Designing a nanobody against a Parcubacteria hydrogenase maturation protease

The target is a hydrogenase maturation protease from the Parcubacteria group: MDILVFGNTVYEPDSLPLKVLPDLRRQLPGNRFLTLDPNEEWDISGDLIVIDTVINLSEPTIFKSLNAFQTSPRCSTHDFDALAQLRLLDKLGRIGRVTVIGLPPQMSEAAASDFIATVLAEL

The starting binder is a nanobody (VHH): QVQLQESGGGLVQPGGSLRLSCAASGSGSRIYVMGWYRQAPGKQREQVATIPATGRIDYADSVKGRFTISRDNAKNTVYLQMNSLKPEDTAVYYCNAKSYRPGEPATSSWGQGTQVTVSS

Backbone model:
């Protein structure tokens, strides 16, 4: 299963998923963690996991679909181009079930790593 | 909601040992971190030790080398082995669990606490 790690190192509130990525790769070497450029054609298919910062969250939250993630009144993200790419792939039938691991931006790196690792072990 | 049942507190002499237990129950939630916290009279609650489902165990500096946290996944129970106890370890010890359900924000649950008193 491919795991998409969204984030922007220039905009600090969006940087948490990228900051924990090295630790996740070390803890979970059997998983494929991807940081894809939205301006490139993505070669992904099937069920996906997305790790993203959600600026209106106070606690980490798992969304079972892109639609649940997009329609939540408490959720906002600056990864608009990446989300647009995923919506296109979904409409084209190229991807399946999307699970979004939403992180509050003020969550510590250790706490985020622990949460993500536990969730991934259960999927 | 996760429910927590603590046991094992009591009165012990300095240098003694106690073992605390915390059993977690409740369906539908997945626990990702359990831990022990303590609160002495007139002080704020402080972390003692945490054990994630995966990842690194963490200890407060004041208890490193004396306390050991462990987990029995089959019983959904976490333990705190407290050795070389000192009077400053006197406190109410609380079990904590952090858990999630898909579609809901993660939550914390607390036990009612168990008193540990270290006195001669």
């Amino acid at each position: 299963m491919d795991i998409l790690v969204f984030g922007n190192t220039v905009y600090e509130p969006d940087s948490l998923p990228l900051k924990v990525l090295p630790d996740l790769r070390r803890q979970l070497p059997g998983n494929r963690f991807l940081t894809l450029d939205p301006n490139e054609e993505w070669d992904i298919s099937g069920d996906l996991i997305v790790i993203d910062t959600v600026i209106n969250l106070s606690e980490p939250t798992i969304f079972k679909s892109l639609n649940a993630f997009q329609t939540s009144p408490r959720c906002s993200t600056h990864d608009f181009d990446a989300l647009a790419q995923l919506r296109l792939l979904d409409k084209l039938g190229r991807i399946g079930r999307v699970t979004v691991i939403g992180l509050p931006p003020q969550m510590s790196e250790a706490a985020a790593s622990d949460f993500i690792a536990t969730v991934l072990a259960e999927l | 909601q996760v429910q927590l049942q603590e046991s094992g507190g009591g009165l012990v002499q300095p240098g003694g040992s106690l073992r605390l237990s915390c059993a977690a129950s409740g369906s539908g939630s997945r626990i990702y971190v359990m831990g022990w916290y303590r609160q002495a009279p007139g002080k704020q609650r402080e972390q003692v030790a945490t054990i994630p489902a995966t990842g690194r165990i963490d200890y407060a500096d004041s208890v490193k080398g004396r306390f050991t946290i462990s987990r029995d996944n089959a019983k959904n129970t976490v333990y705190l082995q407290m050795n070389s106890l000192k009077p400053e370890d006197t406190a109410v010890y609380y079990c904590n669990a952090k858990s999630y359900r898909p579609g809901e924000p993660a939550t914390s649950s607390w036990g009612q606490g168990t008193q540990v008193t270290v006195s001669s």

Residues are numbered sequentially along each chain, not by an antibody scheme. The site combines the target's C-terminal helix with a short strand and its flanking loops, around Pro60 to Lys64. The binder's CDR1 and CDR2 loops meet the helix, while CDR3 follows the strand. All structures and outcomes here are computed predictions, and real binding may differ.

Each variant is made from the incumbent, the best design so far. Mutations are always in the binder, and they carry forward only when a variant becomes the incumbent.

1. Problem: Does R30E+Y100K+A106H sacrifice predicted binding strength? Arg30 forms a salt bridge with target Glu122, Tyr100 rests on target Ile62, Phe115 and Val119, and Ala106 makes a backbone hydrogen bond with target Pro60. Solution: Yes, much of the predicted strength is sacrificed, and no reliable pose emerges. Plausibly, glutamate repels Glu122 and lysine suits the hydrophobic patch poorly, though the three effects cannot be separated.

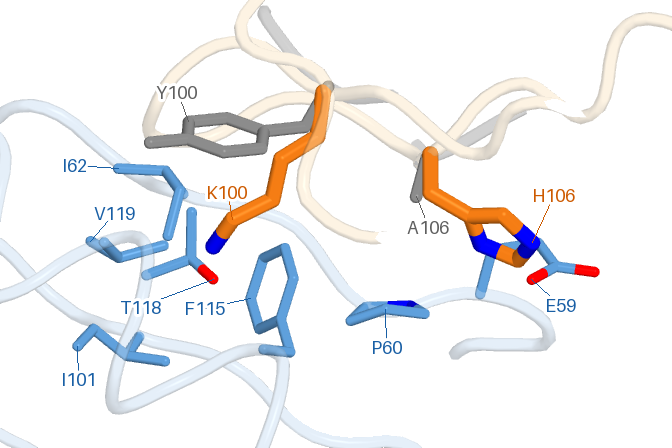
A106H and Y100K are overlaid on the incumbent's pose near target Pro60, Ile62 and Phe115, with old side chains gray, new ones orange and target residues blue. In every panel, a dashed line is a polar contact in that particular model; a bond that most other predictions lack is treated as absent in the text.

2. Problem: Does A53S+G55Y+P105Q reduce the binder's predicted affinity? Ala53 sits against target Thr118, Gly55 grazes target Gln27 and Asp114, and Pro105 skims target Glu59 to Thr61 and Arg74. Solution: Yes, predicted affinity seems to decrease. The pose is uncertain, so contacts offer no explanation. Replacing flexible glycine and rigid proline may alter the loops' shapes.

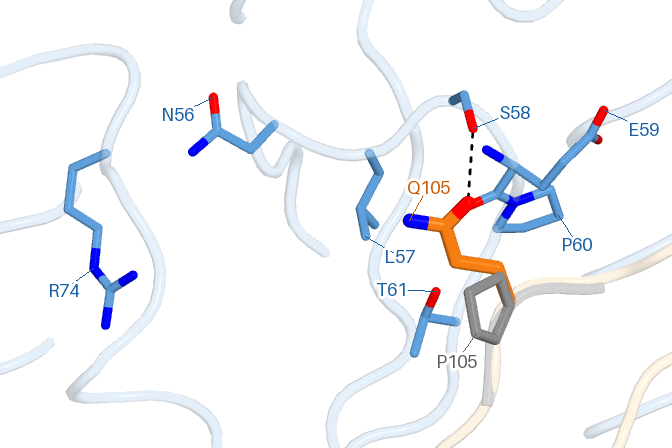
P105Q is shown with target Glu59, Pro60, Thr61 and Arg74.

3. Problem: Is V33R+I57T+G103E predicted to bind better than, worse than or the same as the incumbent? Val33 brushes target Asp114, Ile57 has no lasting contact, and Gly103 shares a backbone hydrogen bond with target Ile62. Solution: Far better in the prediction, and this becomes the incumbent. Arg33 forms a salt bridge with Asp114 and touches target Ala111. Glu103 keeps the Ile62 bond, lies against target Phe63 and Lys64, and hydrogen-bonds to the Lys64 backbone. Binder Tyr32 also reaches Asp114, while Thr57 stays unengaged. The gain probably reflects added contacts on helix and strand, in unknown shares.

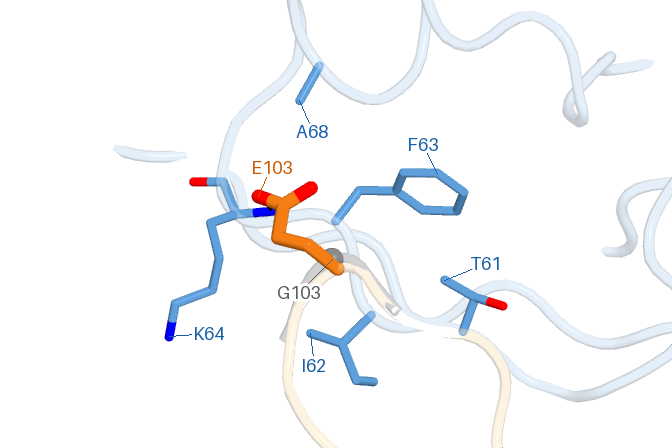
G103E is shown with target Ile62, Phe63 and Lys64.

4. Problem: How would you characterise the predicted outcome of R30K+E103L? Arg30 pairs with target Glu122, and Glu103 holds target Ile62 to Lys64. Solution: Greatly impaired binding is predicted. Lys30 preserves the salt bridge, but Leu103 retains only packing against Lys64 and loses the hydrogen bonds. Position 103 is therefore the likelier cause: changing a side chain can disturb even a bond made by the backbone.

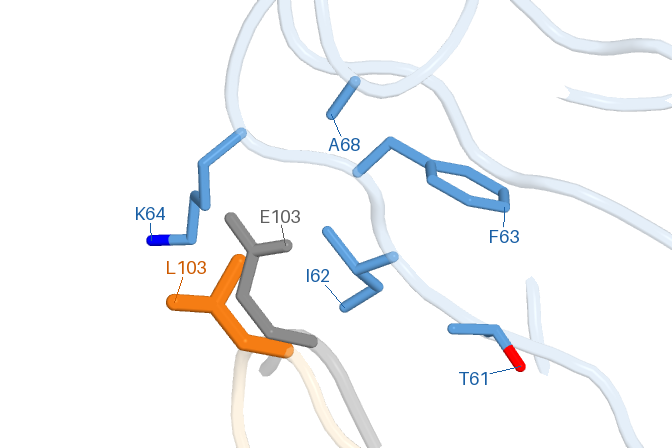
E103L is shown with target Ile62, Phe63 and Lys64.

5. Problem: Suppose I31Q+Y32T+Y100I were introduced. Ile31 grazes target Thr118, Tyr32 covers target Asp114, Phe115 and Thr118, and Tyr100 occupies the hydrophobic patch. What would happen to binding? Solution: It would be expected to weaken. Ile100 still meets the patch and adds Thr118, but Gln31 and Thr32 have no stable contact. The pose shifts: binder Arg33 takes over target Glu122 from Arg30, and binder Tyr37 and Lys98 engage Asp114. These new polar contacts apparently do not compensate for losing the broad aromatic rings.

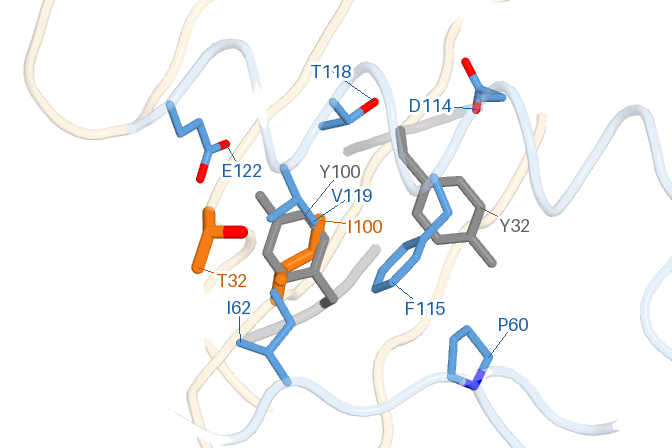
Y100I and Y32T are shown with target Ile62, Phe115, Thr118 and Val119.

6. Problem: Is E104T+A106Y expected to increase affinity? Glu104 lightly touches target Pro60 and Thr61, while Ala106 nestles against Pro60 and bonds to its backbone. Solution: No; a large decrease is expected, with no dependable pose. Where backbones approach so closely, there may be room for alanine's methyl group but not for a tyrosine ring.

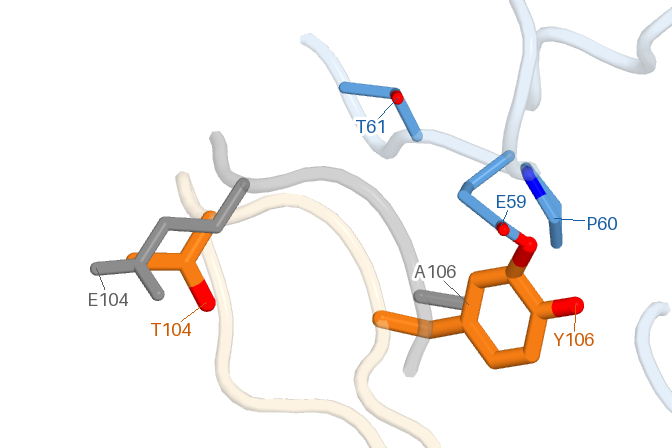
A106Y and E104T are shown with target Glu59, Pro60 and Thr61.

7. Problem: Does Y32R+Y100R sacrifice predicted binding strength? Both tyrosines touch target Phe115, with Tyr32 lying along the helix and Tyr100 extending to target Ile62. Solution: Yes, predicted strength falls sharply, and the binder cannot be placed with confidence. Two positive charges are probably costly to bury against this largely nonpolar surface, despite the acidic residues nearby.

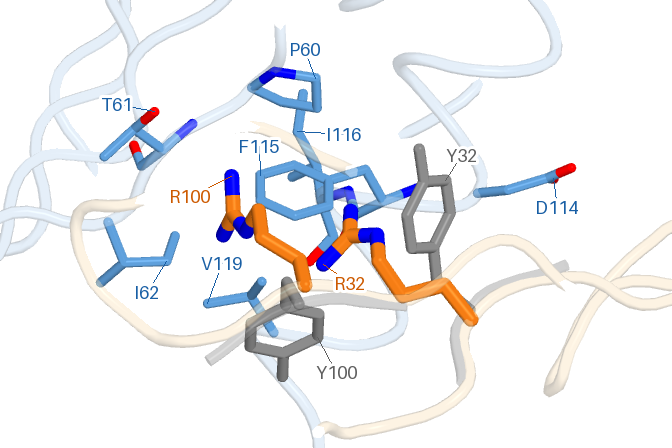
Y32R and Y100R are overlaid on the incumbent's pose near target Ile62, Asp114, Phe115 and Val119.

8. Problem: Does G28I+P52A+E104V reduce predicted affinity? Gly28 has no regular partner, Pro52 leans on target Asp114, and Glu104 skims target Pro60 and Thr61. Solution: No, predicted affinity seems to increase, giving a new incumbent. The mutated positions keep much the same contacts. Elsewhere, binder Thr54 now meets target Ala117, and binder Arg56 touches target Ala110 and forms a salt bridge with Asp114. Removing the proline may let CDR2 settle against the helix, although that mutation is not tested alone.

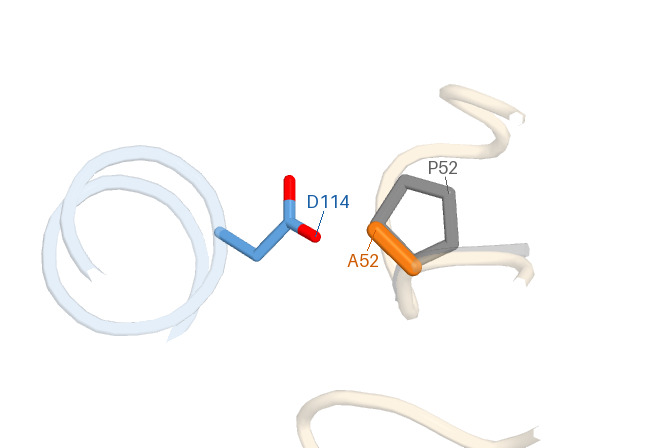
P52A is shown with target Asp114.

9. Problem: Is R33D+P102I+V104E better, worse or the same for predicted binding? Arg33 engages target Ala111 and Asp114, Pro102 touches target Lys64, and Val104 brushes target Pro60 and Thr61. Solution: About the same in the prediction, so the incumbent stays. Asp33 disengages and binder Arg30 loses its salt bridge, but Ile102 adds target Ile62, and binder Thr54 and Arg56 gain contacts with Asp114. Gains and losses may cancel, and Arg33 seems dispensable when CDR2 attends to Asp114.

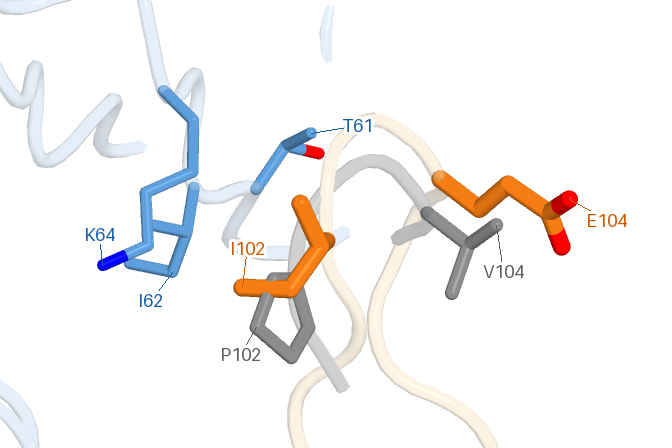
P102I and V104E are shown with target Thr61, Ile62 and Lys64.

10. Problem: How would you characterise the predicted outcome of R30K+T54L? Arg30 pairs with target Glu122, and Thr54 rests on target Ala117. Solution: Improved binding is predicted, and the variant becomes the incumbent. Lys30 maintains the salt bridge, while Leu54 spans target Ala117 and Ala121. These alanines, one helical turn apart, offer a small nonpolar surface that leucine probably covers better than threonine does.

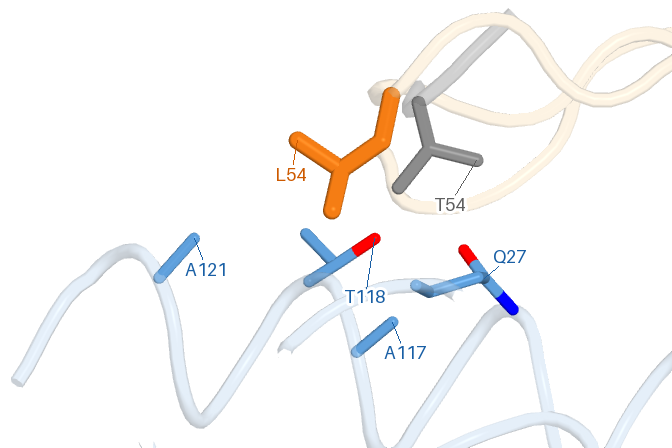
T54L is shown with target Gln27, Ala117, Thr118 and Ala121.

11. Problem: Suppose A53G+L54T+P102Y were introduced. Ala53 touches target Thr118, Leu54 covers target Ala117 and Ala121, and Pro102 meets target Lys64. What would happen to binding? Solution: It is predicted to weaken. Gly53 trades packing for a hydrogen bond from its backbone to Thr118, and Tyr102 adds target Ile62. Thr54 falls short of Ala121, and binder Arg56 leaves target Ala110. Thinner packing along the helix is a likely cause.

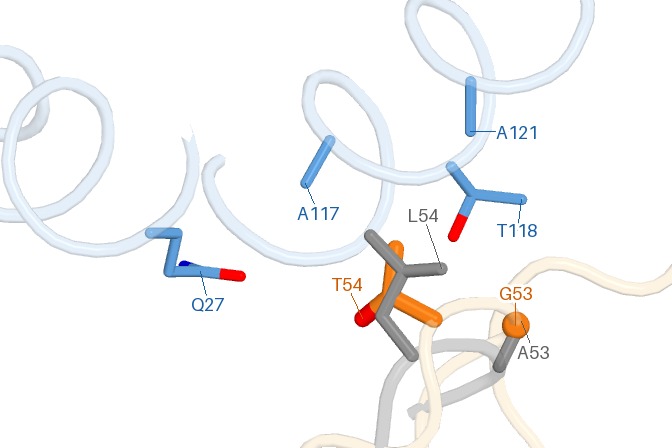
L54T and A53G are shown with target Ala117, Thr118 and Ala121.

12. Problem: Is S29P+A53G+P102Y expected to increase affinity? Ser29 has no lasting contact, while Ala53 and Pro102 touch target Thr118 and Lys64, respectively. Solution: No; little change is expected, and the incumbent stays. Pro29 remains unengaged, Gly53 only grazes Thr118, and Tyr102 reaches target Ile62, Lys64 and Leu123. Binder Arg56 again leaves target Ala110. Because variant 11 shares two of these mutations, its loss points to L54T, unless Pro29 compensates here.

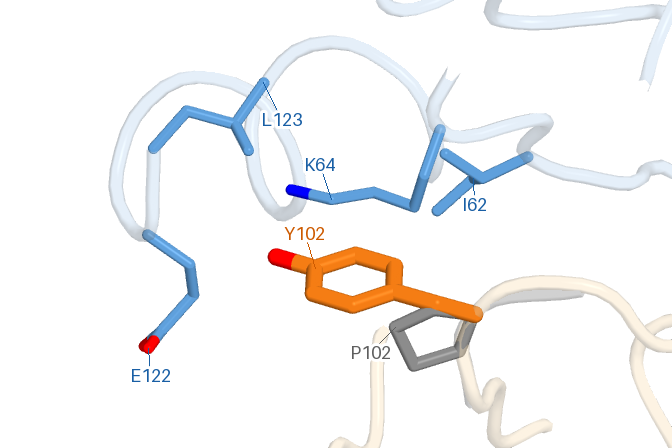
P102Y is shown with target Ile62, Lys64, Glu122 and Leu123.

13. Problem: Does L54N+Y100W+A106R sacrifice predicted binding strength? Leu54 covers the target's alanine pair, Tyr100 its hydrophobic patch, and Ala106 its Pro60. Solution: Yes, a great deal of predicted strength is lost, and no trustworthy pose remains. Each mutation could contribute: asparagine is polar, tryptophan may be too large, and arginine may crowd the backbone contact.

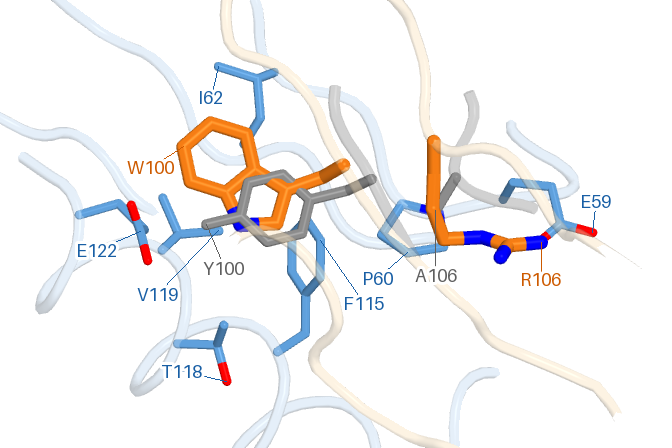
Y100W and A106R are shown with target Pro60, Ile62, Phe115 and Val119.

14. Problem: Does Y32F+E103R reduce predicted affinity? Tyr32 lies on target Asp114, Phe115 and Thr118, and Glu103 holds target Ile62 to Lys64. Solution: Yes, predicted affinity seems to decrease steeply, leaving the pose unresolved. Arginine would put a positive charge beside Lys64, which suggests repulsion, though losing the hydroxyl of Tyr32 may also matter.

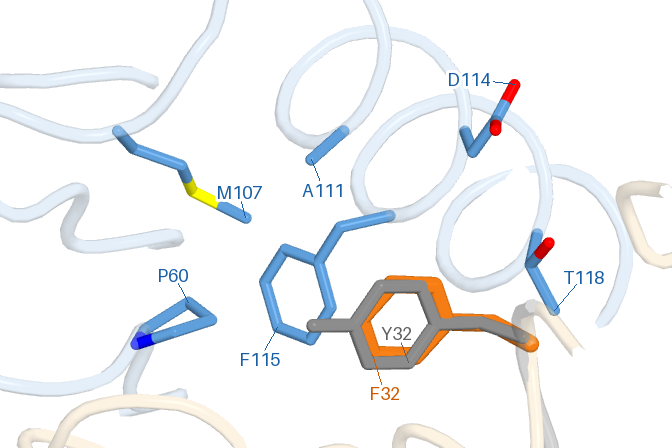
Y32F is overlaid on the incumbent's pose near target Asp114, Phe115 and Thr118.

15. Problem: Is K30R+R33L+E103D better, worse or the same for predicted binding? Lys30 pairs with target Glu122, Arg33 with target Asp114, and Glu103 runs along target Ile62 to Lys64. Solution: Far worse in the prediction. Arg30 and Leu33 hold no steady contacts, and binder Tyr32 and Leu54 lose target Asp114 and Ala121, respectively. The shorter Asp103 keeps the hydrogen bonds but misses target Phe63. Since Arg30 serves earlier incumbents well, the other two mutations are likelier causes.

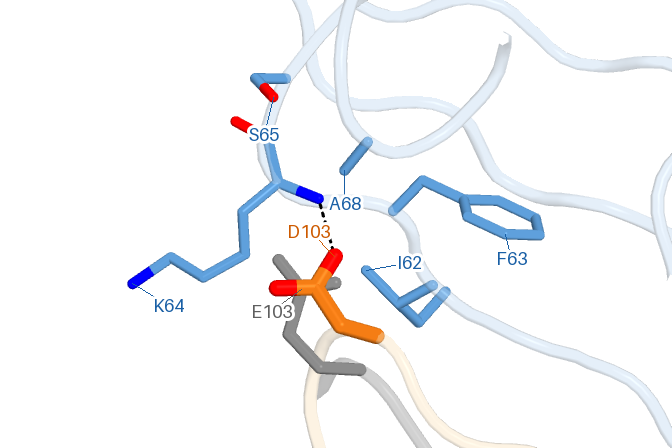
E103D is shown with target Ile62, Phe63 and Lys64.

16. Problem: How would you characterise the predicted outcome of I31T+Y100L+A106S? Ile31 brushes target Thr118, Tyr100 covers target Ile62, Phe115 and Val119, and Ala106 bonds to target Pro60. Solution: Severely impaired binding is predicted, without a reliable pose to explain it. Leucine may lack the ring's reach, and even serine may unsettle the close fit at Pro60.

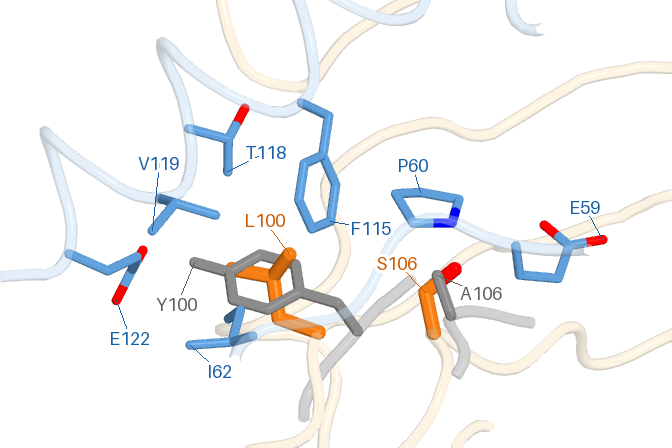
Y100L and A106S are shown with target Pro60, Ile62, Phe115 and Val119.

17. Problem: Suppose D58N+P102Y were introduced. Asp58 just reaches target Ala110, and Pro102 rests on target Lys64. What would happen to binding? Solution: Little change is predicted, so the incumbent stays. Asn58 remains peripheral, Tyr102 adds target Ile62, and binder Tyr100 hydrogen-bonds to target Glu122. Binder Arg56 leaves target Ala110 and Asp114 for a salt bridge with target Asp23 and a hydrogen bond to target Ser113. The exchange appears roughly even.

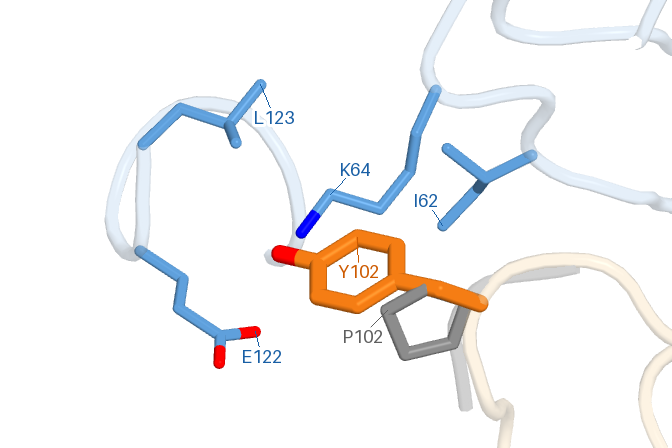
P102Y is shown beside target Ile62, Lys64, Glu122 and Leu123.

The best design is variant 10, which carries G28I+R30K+V33R+P52A+T54L+I57T+G103E+E104V. It has a confidently modelled interface and is predicted to bind far better than the start. Its sequence is: QVQLQESGGGLVQPGGSLRLSCAASGSISKIYRMGWYRQAPGKQREQVATIAALGRTDYADSVKGRFTISRDNAKNTVYLQMNSLKPEDTAVYYCNAKSYRPEVPATSSWGQGTQVTVSS

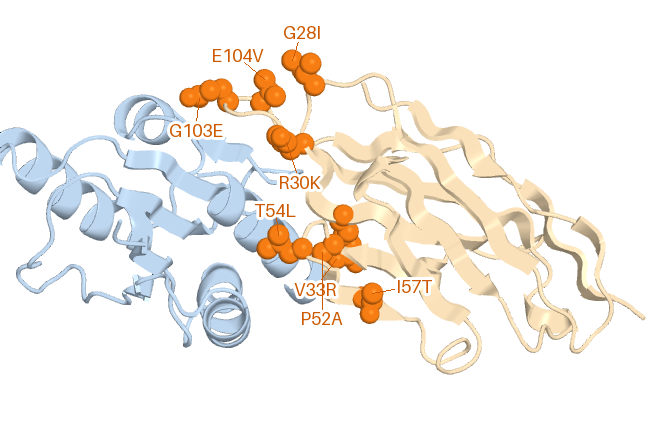
The final complex shows the target in pale blue and the binder in pale orange, with side chains that differ from the start as orange spheres.

At the centre of this site, the predictions favor tyrosines at binder positions 32 and 100, covering target Phe115 and its neighbors. Along the strand, they favor small Ala106 against target Pro60, and Glu103, which bonds to the target's backbone and is long enough to reach its Phe63. Every variant replacing one of these four fares worse, although always alongside other mutations.

On the helix, the predictions favor leucine at binder position 54 over target Ala117 and Ala121, lysine or arginine at 30 facing target Glu122, and an arginine at 33 or 56 for target Asp114. Alanine at 52 may help CDR2 fit, while position 102 tolerates larger side chains without a clear gain. The predictions argue against charged or smaller replacements for the tyrosines, bulk at 106, and nonpolar, positive or shorter side chains at 103.